Redesigning an antibody Fv against a bacterial DUF507 family protein

The site on this bacterial DUF507 family protein posed a problem of mixed chemistry. Its helices and connecting loop set leucines and a tyrosine among arginines, a lysine and several acids. A binder had to cover oily surface while leaving nearby charges with either a partner or access to water.

The target sequence was MRVPKGWISVLAKEIIKGLCEKKLVDLNKPEEEVVRSTDKLILDELMAEDIINKEVREMLSEYDTQIERGNLDYRRLFELTKRKLVRERDIIL

The starting antibody Fv was VH: QVQLQQPGTDLVKPGASVKLSCKASGYISADDYIHWVKQRPGQGLEWIGNINPYSGKINQNEKFKNKATLTVDKSSSTAYMHLSSLTSEDSAVYYCAIYEGDDDYWGQGTTLTVSS VL: DIVMTQSQKFMSTSVGDRVSVTCKASQNILSHLAWYQQKPGQSPKALIYSANDRTSGVPDRFTGSGSGTDFTLTISDVQSEDLTEYFCEQRLLIPFTFGGGTKLEIK

Here is the predicted structure of the unmutated complex.
Amino acid sequence: MRVPKGWISVLAKEIIKGLCEKKLVDLNKPEEEVVRSTDKLILDELMAEDIINKEVREMLSEYDTQIERGNLDYRRLFELTKRKLVRERDIIL
Amino acid sequence: QVQLQQPGTDLVKPGASVKLSCKASGYISADDYIHWVKQRPGQGLEWIGNINPYSGKINQNEKFKNKATLTVDKSSSTAYMHLSSLTSEDSAVYYCAIYEGDDDYWGQGTTLTVSS
Amino acid sequence: DIVMTQSQKFMSTSVGDRVSVTCKASQNILSHLAWYQQKPGQSPKALIYSANDRTSGVPDRFTGSGSGTDFTLTISDVQSEDLTEYFCEQRLLIPFTFGGGTKLEIK
Repeated sequence: MRVPKGWISVLAKEIIKGLCEKKLVDLNKPEEEVVRSTDKLILDELMAEDIINKEVREMLSEYDTQIERGNLDYRRLFELTKRKLVRERDIIL
Repeated sequence: QVQLQQPGTDLVKPGASVKLSCKASGYISADDYIHWVKQRPGQGLEWIGNINPYSGKINQNEKFKNKATLTVDKSSSTAYMHLSSLTSEDSAVYYCAIYEGDDDYWGQGTTLTVSS
Repeated sequence: DIVMTQSQKFMSTSVGDRVSVTCKASQNILSHLAWYQQKPGQSPKALIYSANDRTSGVPDRFTGSGSGTDFTLTISDVQSEDLTEYFCEQRLLIPFTFGGGTKLEIK
């Protein structure tokens, strides 16, 4: 499930706050700067799936006519194609 | 792990009908289809069609539209293929199969002989 | 319908050799191709799915390659039990279709 973008900043802040409160990390930079970097990292990971999804749709768009005619199982092919791309590119989703 | 059980042989007369069975055991995902495949002696394989055992959705090779009817009985976990108006061209081994990603499961096949 | 062509009906090889079975699709099927092995009197056994992914329990000597229209099953270090028949199948468009088969024989 995709996380709404407005929640990414909240999530990043809670992660950093929790790690500091539990003394699992020591920050050598201001907390605000670390939260912003964490926010960007989470967003980049979430956008990686969107980029792959777009690429799979483009690969399958060659078959739009056959999809409309019911000559292929789009959902199954989408999932198989996506799984293969994720594996080939060593992406963790 | 899925196992697919099919009767080994069936002998029928031309013009008759037959109902071939494929009993599944084990877990089948709601997204998986049971496929039917024909193999005539000394020839290649022909895909007949498939059926989703949960939704009942059917995809079928147009070549077999008036020959084969696919059904499923959820209570017995058994898929059926009804073949009508049998001729010698229908003599073949008929397989059922499930195409999973990293595994395929195939029945042992039913050898159908149509003989006068 | 997509026509799957295996141009070699028979191929001769020896135990220990490397052999390649080819399959050509009449149109682009991306990577939606499977390879099967079938021994006499047995059901087909899937070796490769999605062009180059081995199914569970298939030895590393079986490798699949290709995409689009041209596909290859390569068997390295051929064993005596590998001297049997191989089929390709496209799984992109209904109806799914098989190649005509290639029998590997001892040289």

All structures and binding effects described here were predicted by a model, and none is an experimental finding. Binder residues carry H: for the heavy chain or L: for the light chain, and target residues have no prefix. Numbering is sequential along each chain and follows no antibody scheme. Each mutant was made from, and compared with, the best design at that point, called the parent.

Changing L:Tyr49 to Gln gave a mutant that looked, in the prediction, like neither a better nor a worse binder than the parent. This framework tyrosine only grazed Arg87, and glutamine found no lasting contact. There was apparently little to lose, and the parent stayed.

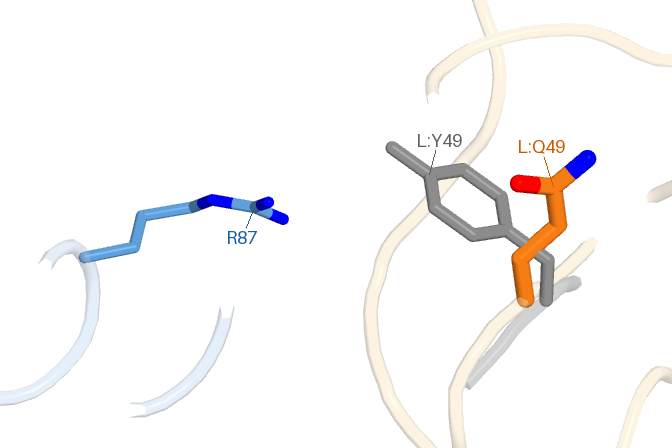
L:Tyr49 to Gln is shown near Arg87, with the old side chain in gray, the new one in orange and the target in blue. Throughout, dashed lines are the polar contacts of just the one model drawn; the description keeps to bonds found in a majority of the models.

By the model's reckoning, changing L:Tyr49 to Phe gave as good a binder as the parent. Without its hydroxyl, the ring brushed Arg83 in place of Arg87. Neither the hydroxyl nor the ring seemed important at this stage, and the tyrosine was retained.

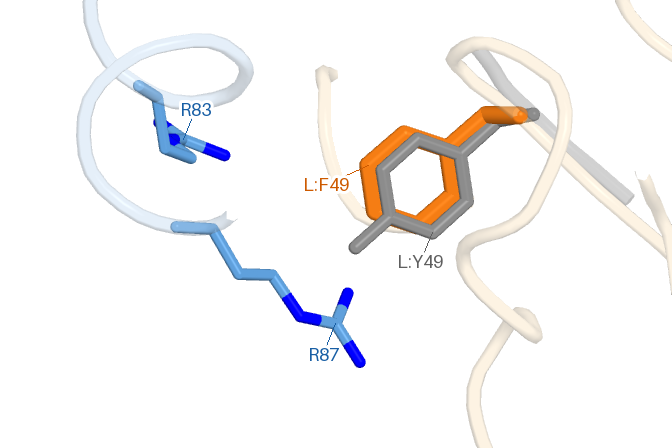
L:Tyr49 to Phe is shown with Arg83 and Arg87.

The predicted binding outcome for L:Asn52 to Phe was a loss against the parent. The asparagine, in CDR-L2, had hydrogen-bonded to Lys84, whereas the mutant could not be placed on the target with confidence. A phenyl ring cannot replace an amide oxygen as a hydrogen-bond acceptor, and its bulk may also have hurt. The change was dropped.

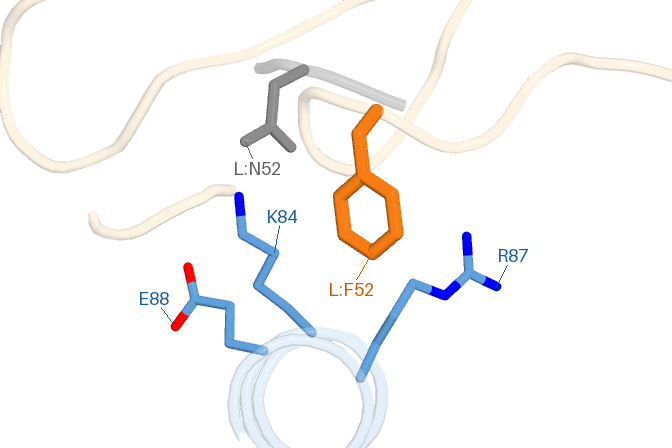
L:Asn52 to Phe is shown with Lys84, Arg87 and Glu88.

A mutant combining H:Gly101 to Leu, L:Leu30 to Gln and L:His32 to Tyr looked like a better binder in the model and became the parent. In CDR-H3, the glycine had made no stable contact, but leucine lay against Arg76, Glu79, Leu80 and Arg83. Long charged side chains have hydrocarbon stems, so they can help form a seat for an oily group. In CDR-L1, L:Gln30 replaced packing against Tyr63 with hydrogen bonds to that residue and to the Met59 backbone. L:Tyr32 kept the histidine's contact with Leu77 and hydrogen bond to Thr81, and also reached Leu60. Meanwhile, L:Asn28 lost its backbone hydrogen bond to Tyr63, and L:Ser31 came off Lys84. Because the changes arrived together, the gain could not be assigned to any one of them.

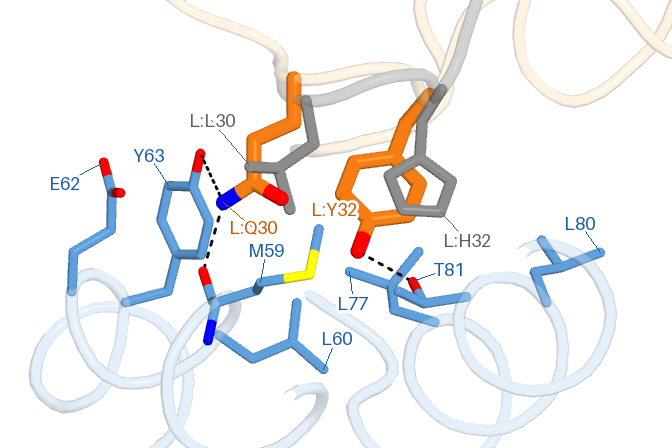
L:His32 to Tyr and L:Leu30 to Gln are shown with Met59, Leu60, Tyr63, Leu77 and Thr81.

By the model's reckoning, L:Tyr32 to Phe made a stronger binder, and this change was carried forward. The ring gave up its hydrogen bond to Thr81, kept Leu60 and Leu77, and added Leu80, while L:Ser31 returned to Lys84. A hydroxyl must shed water to enter an interface, and a hydrogen bond does not always repay that cost. Among these leucines, a wholly nonpolar ring was probably the better match.

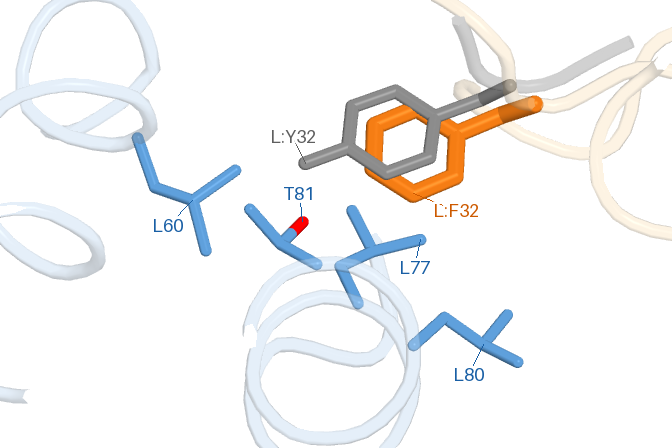
L:Tyr32 to Phe is shown with Leu60, Leu77, Leu80 and Thr81.

For H:Leu101 to Trp, the predicted outcome was a loss relative to the parent. Tryptophan covered Glu79, Leu80 and Arg83, as leucine had, and extended to Arg76, which leucine no longer reached in this parent. However, H:Asp102 lost its salt bridge to Arg83, and L:Phe32 lost Leu80. The large ring seemed to win its own contacts at its neighbors' expense, so leucine stayed.

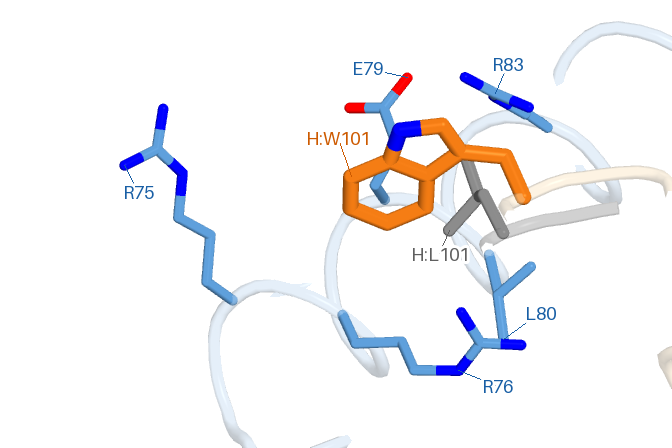
H:Leu101 to Trp is shown with Arg76, Glu79, Leu80 and Arg83.

With L:Asn28 to Trp, L:Ser50 to Ala and L:Leu93 to Ile together, the predicted binder looked far worse than the parent. Previously, L:Asn28 had skimmed Tyr63, L:Ser50 had made a backbone hydrogen bond with Lys84, and L:Leu93 had rested on Gln66 and Leu72. The mutant had no reliable docked structure. Added bulk, a missing hydroxyl or altered branching could each have been responsible, and all three changes were discarded.

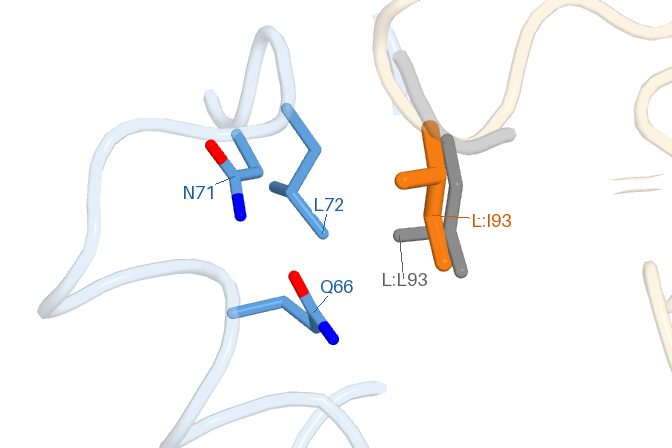
L:Leu93 to Ile is shown with Gln66, Asn71 and Leu72.

The model judged the H:Asp31 to Gln mutant about as good a binder as the parent. This CDR-H1 aspartate had packed against Arg75 and formed a salt bridge with it, while glutamine only brushed Asp73 and Arg75. The ion pair apparently contributed little, perhaps because water competed well for both charges. The parent was unchanged.

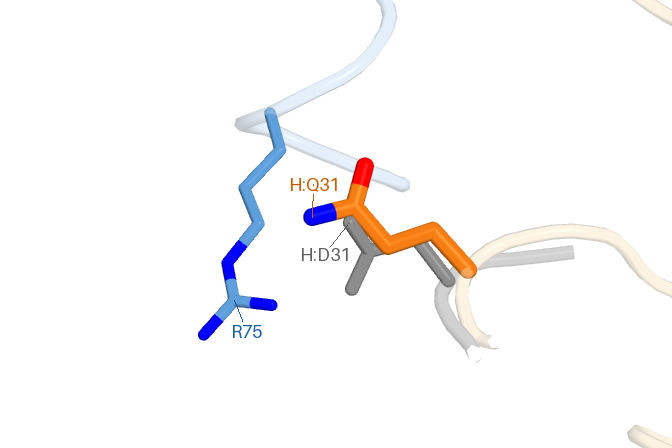
H:Asp31 to Gln is shown with Arg75.

The computed binding outcome for L:Asp53 to Trp was a large loss, and the change was rejected. The CDR-L2 aspartate had formed salt bridges with Lys84 and Arg87, and with tryptophan the model found no convincing way to dock the antibody. A small anion between positive groups had given way to a large neutral ring, so both charge and fit may have suffered. Salt bridges that look alike on paper, such as those of H:Asp31 and L:Asp53, need not be equally replaceable.

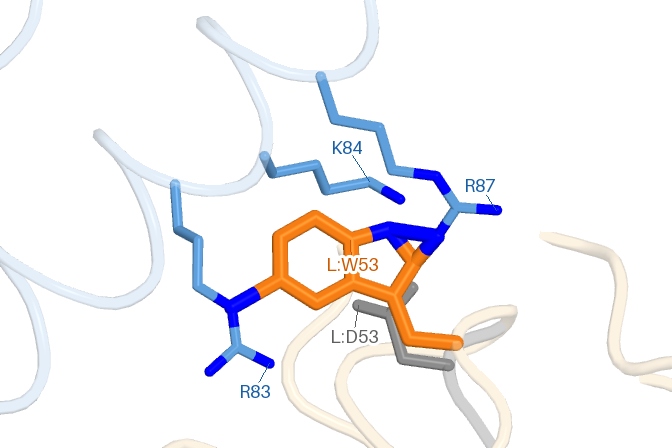
L:Asp53 to Trp is shown with Arg83, Lys84 and Arg87.

The H:Asp102 to Glu mutant looked like a better binder in the prediction and took over as the parent. Aspartate had paired only with Arg83. Glutamate kept that salt bridge, packed against the same arginine and also paired with Arg87. The charge was unchanged, so the likely benefit was the reach of an extra methylene group. Elsewhere, L:Gln30 gained a hydrogen bond to Glu62.

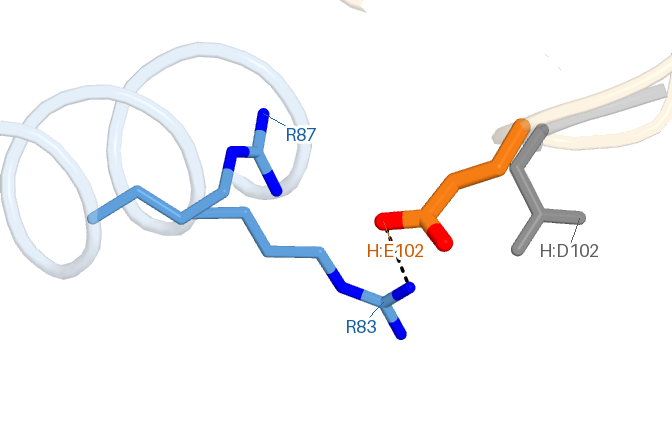
H:Asp102 to Glu is shown with Arg83 and Arg87.

By the model's reckoning, H:Leu101 to Thr made a far weaker binder than the parent. Threonine hydrogen-bonded to Glu79 but gave up leucine's packing on Glu79, Leu80 and Arg83. H:Glu102 also lost its bridge to Arg87 and L:Leu93 lost a contact with Asn71, although H:Asp31 picked up packing on Arg75. Taken with the tryptophan result, this suggested a seat for a medium-sized hydrophobic group that also helped position the neighboring acid. Leucine was kept.

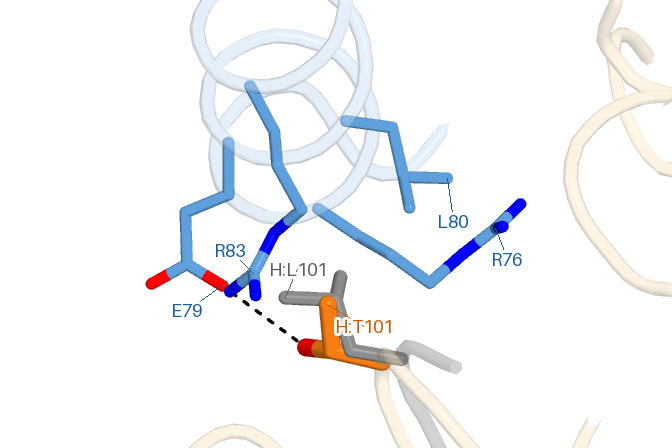
H:Leu101 to Thr is shown with Arg76, Glu79, Leu80 and Arg83.

The predicted outcome for L:Leu92 to Val was a wash, and the parent stayed. Both side chains packed on Tyr63 from CDR-L3, so the shorter one seemed sufficient. Other contacts shifted in both directions. H:Asp31 gained packing on Arg75 and L:Asn28 regained its backbone hydrogen bond to Tyr63, while L:Gln30 lost its bond to Tyr63 and L:Leu93 left Asn71.

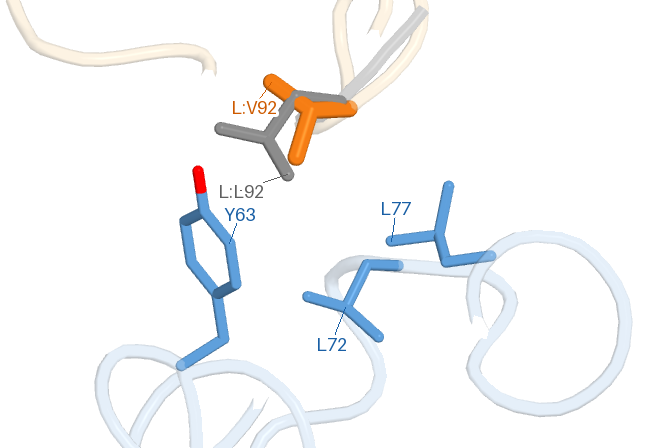
L:Leu92 to Val is shown with Tyr63, Leu72 and Leu77.

Changing L:Ile94 to Tyr produced what looked like a better binder in the model, and this mutant became the parent. Both residues packed on Asn71 and made a backbone-to-backbone hydrogen bond with it, but tyrosine also lay against Leu72. The broader side chain probably helped by covering more of the target loop without disturbing that bond. Alongside this, L:Leu93 lost its Asn71 contact and H:Asp31 gained packing on Arg75.

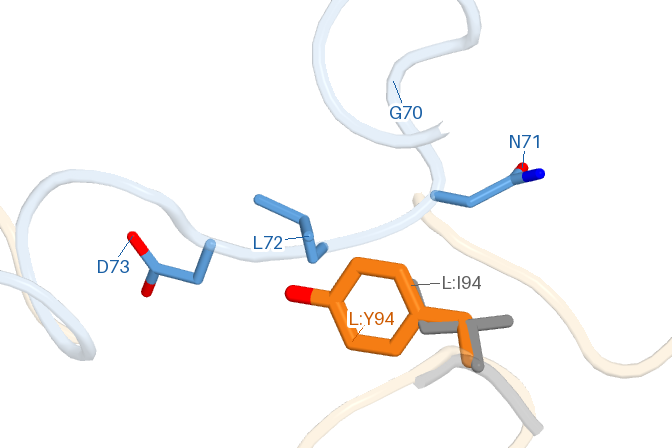
L:Ile94 to Tyr is shown with Gly70, Asn71, Leu72 and Asp73.

The model rated the L:Phe32 to Trp mutant a weaker binder than the parent, and it was set aside. Tryptophan kept Leu77 and Leu80 but exchanged Leu60 for Thr81, and H:Asp31 stopped packing on Arg75. Histidine, tyrosine and tryptophan had all engaged Thr81, yet only phenylalanine had gathered Leu60, Leu77 and Leu80 together. Fitting that cluster seemed to matter more than ring size.

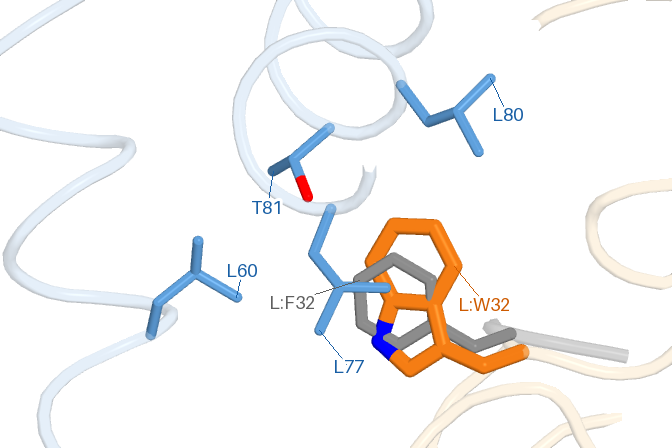
L:Phe32 to Trp is shown with Leu60, Leu77, Leu80 and Thr81.

For H:Leu101 to Lys, L:Ser31 to Arg and L:Tyr49 to Phe combined, the predicted outcome was a loss, and none was carried forward. The antibody settled in a different orientation. Position H:101 left Arg76, Glu79 and Leu80 for Thr65. Position L:31 went from grazing Lys84 to grazing Glu68, and L:49 went from packing on Leu80 to packing on Glu68. Added positive charge facing an already basic helix was a plausible cause, especially as L:Tyr49 to Phe had been neutral in an earlier parent, but no single change was isolated.

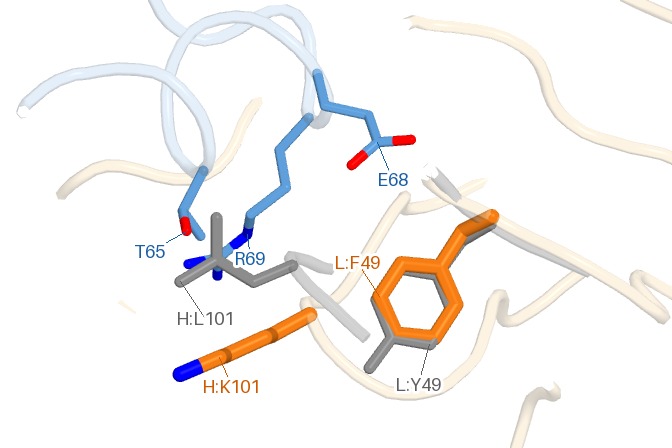
H:Leu101 to Lys and L:Tyr49 to Phe are shown with Thr65, Glu68 and Arg69, with the old binder laid onto the new pose.

The H:Tyr33 to His mutant looked, by prediction, like neither a better nor a worse binder than the parent. Both rings made only glancing contact with Asp73 from CDR-H1, and H:Asp31 lost its packing on Arg75 at no evident cost. This part of the interface again seemed tolerant, and tyrosine remained.

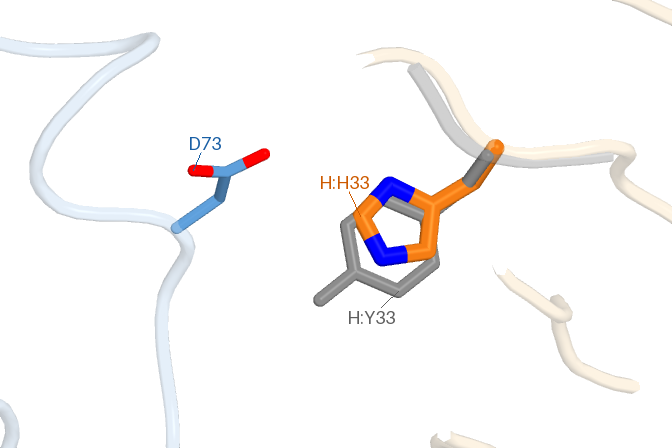
H:Tyr33 to His is shown with Asp73.

By the model's reckoning, L:Leu93 to Asp made a far weaker binder than the parent and was not kept. Leucine had packed on Gln66 and Leu72, while the aspartate mutant yielded no trustworthy complex. Placing a charge against Leu72 would probably cost both hydration and hydrophobic contact. The earlier mutant containing isoleucine here had also fared badly, so shape might matter too, though its accompanying changes left that open.

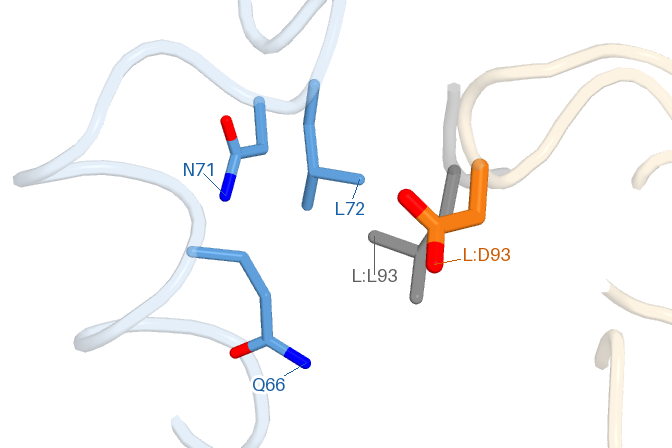
L:Leu93 to Asp is shown with Gln66, Asn71 and Leu72.

The best design overall was the one that emerged from L:Ile94 to Tyr. It also carried H:Gly101 to Leu, H:Asp102 to Glu, L:Leu30 to Gln and L:His32 to Phe. It was predicted to bind far better than the starting antibody, and its interface was modelled with confidence.

Its sequence was VH: QVQLQQPGTDLVKPGASVKLSCKASGYISADDYIHWVKQRPGQGLEWIGNINPYSGKINQNEKFKNKATLTVDKSSSTAYMHLSSLTSEDSAVYYCAIYELEDDYWGQGTTLTVSS VL: DIVMTQSQKFMSTSVGDRVSVTCKASQNIQSFLAWYQQKPGQSPKALIYSANDRTSGVPDRFTGSGSGTDFTLTISDVQSEDLTEYFCEQRLLYPFTFGGGTKLEIK

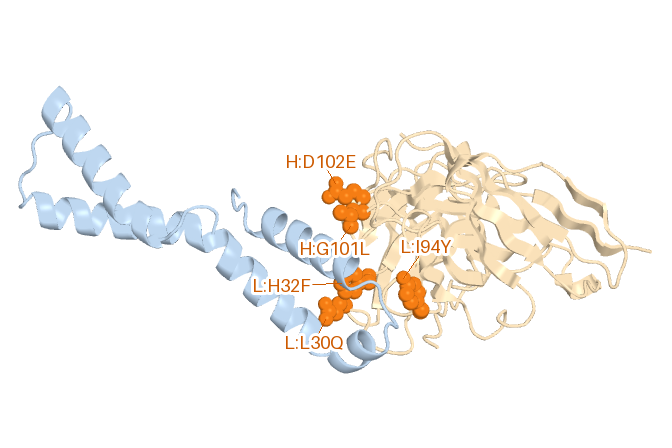
The whole final complex is shown with the target in pale blue, the binder in pale orange and the side chains that differ from the start as orange spheres.

For this target, the predictions favored well-fitted hydrophobic groups flanked by acids. They preferred a plain phenyl ring at L:32 against Leu60, Leu77 and Leu80, and a medium-sized aliphatic side chain at H:101 against Arg76, Glu79 and Leu80. On the target loop, they favored leucine at L:93 and tyrosine at L:94, both covering Leu72, with the backbone bond to Asn71 preserved. The basic helix face was best served by an acid long enough to reach Arg83 and Arg87 from H:102, aspartate at L:53 for Lys84 and Arg87, and a small polar partner for Lys84 at L:52. L:Gln30 supplied hydrogen bonds to Met59, Glu62 and Tyr63, although it was never tested alone. Positions H:31, H:33, L:49 and L:92 tolerated the single changes tried. The predictions argued against tryptophan at L:32 or H:101, a small polar residue at H:101, bulky rings at L:52 or L:53, an acid at L:93 and, less certainly, extra positive charge facing the basic helix.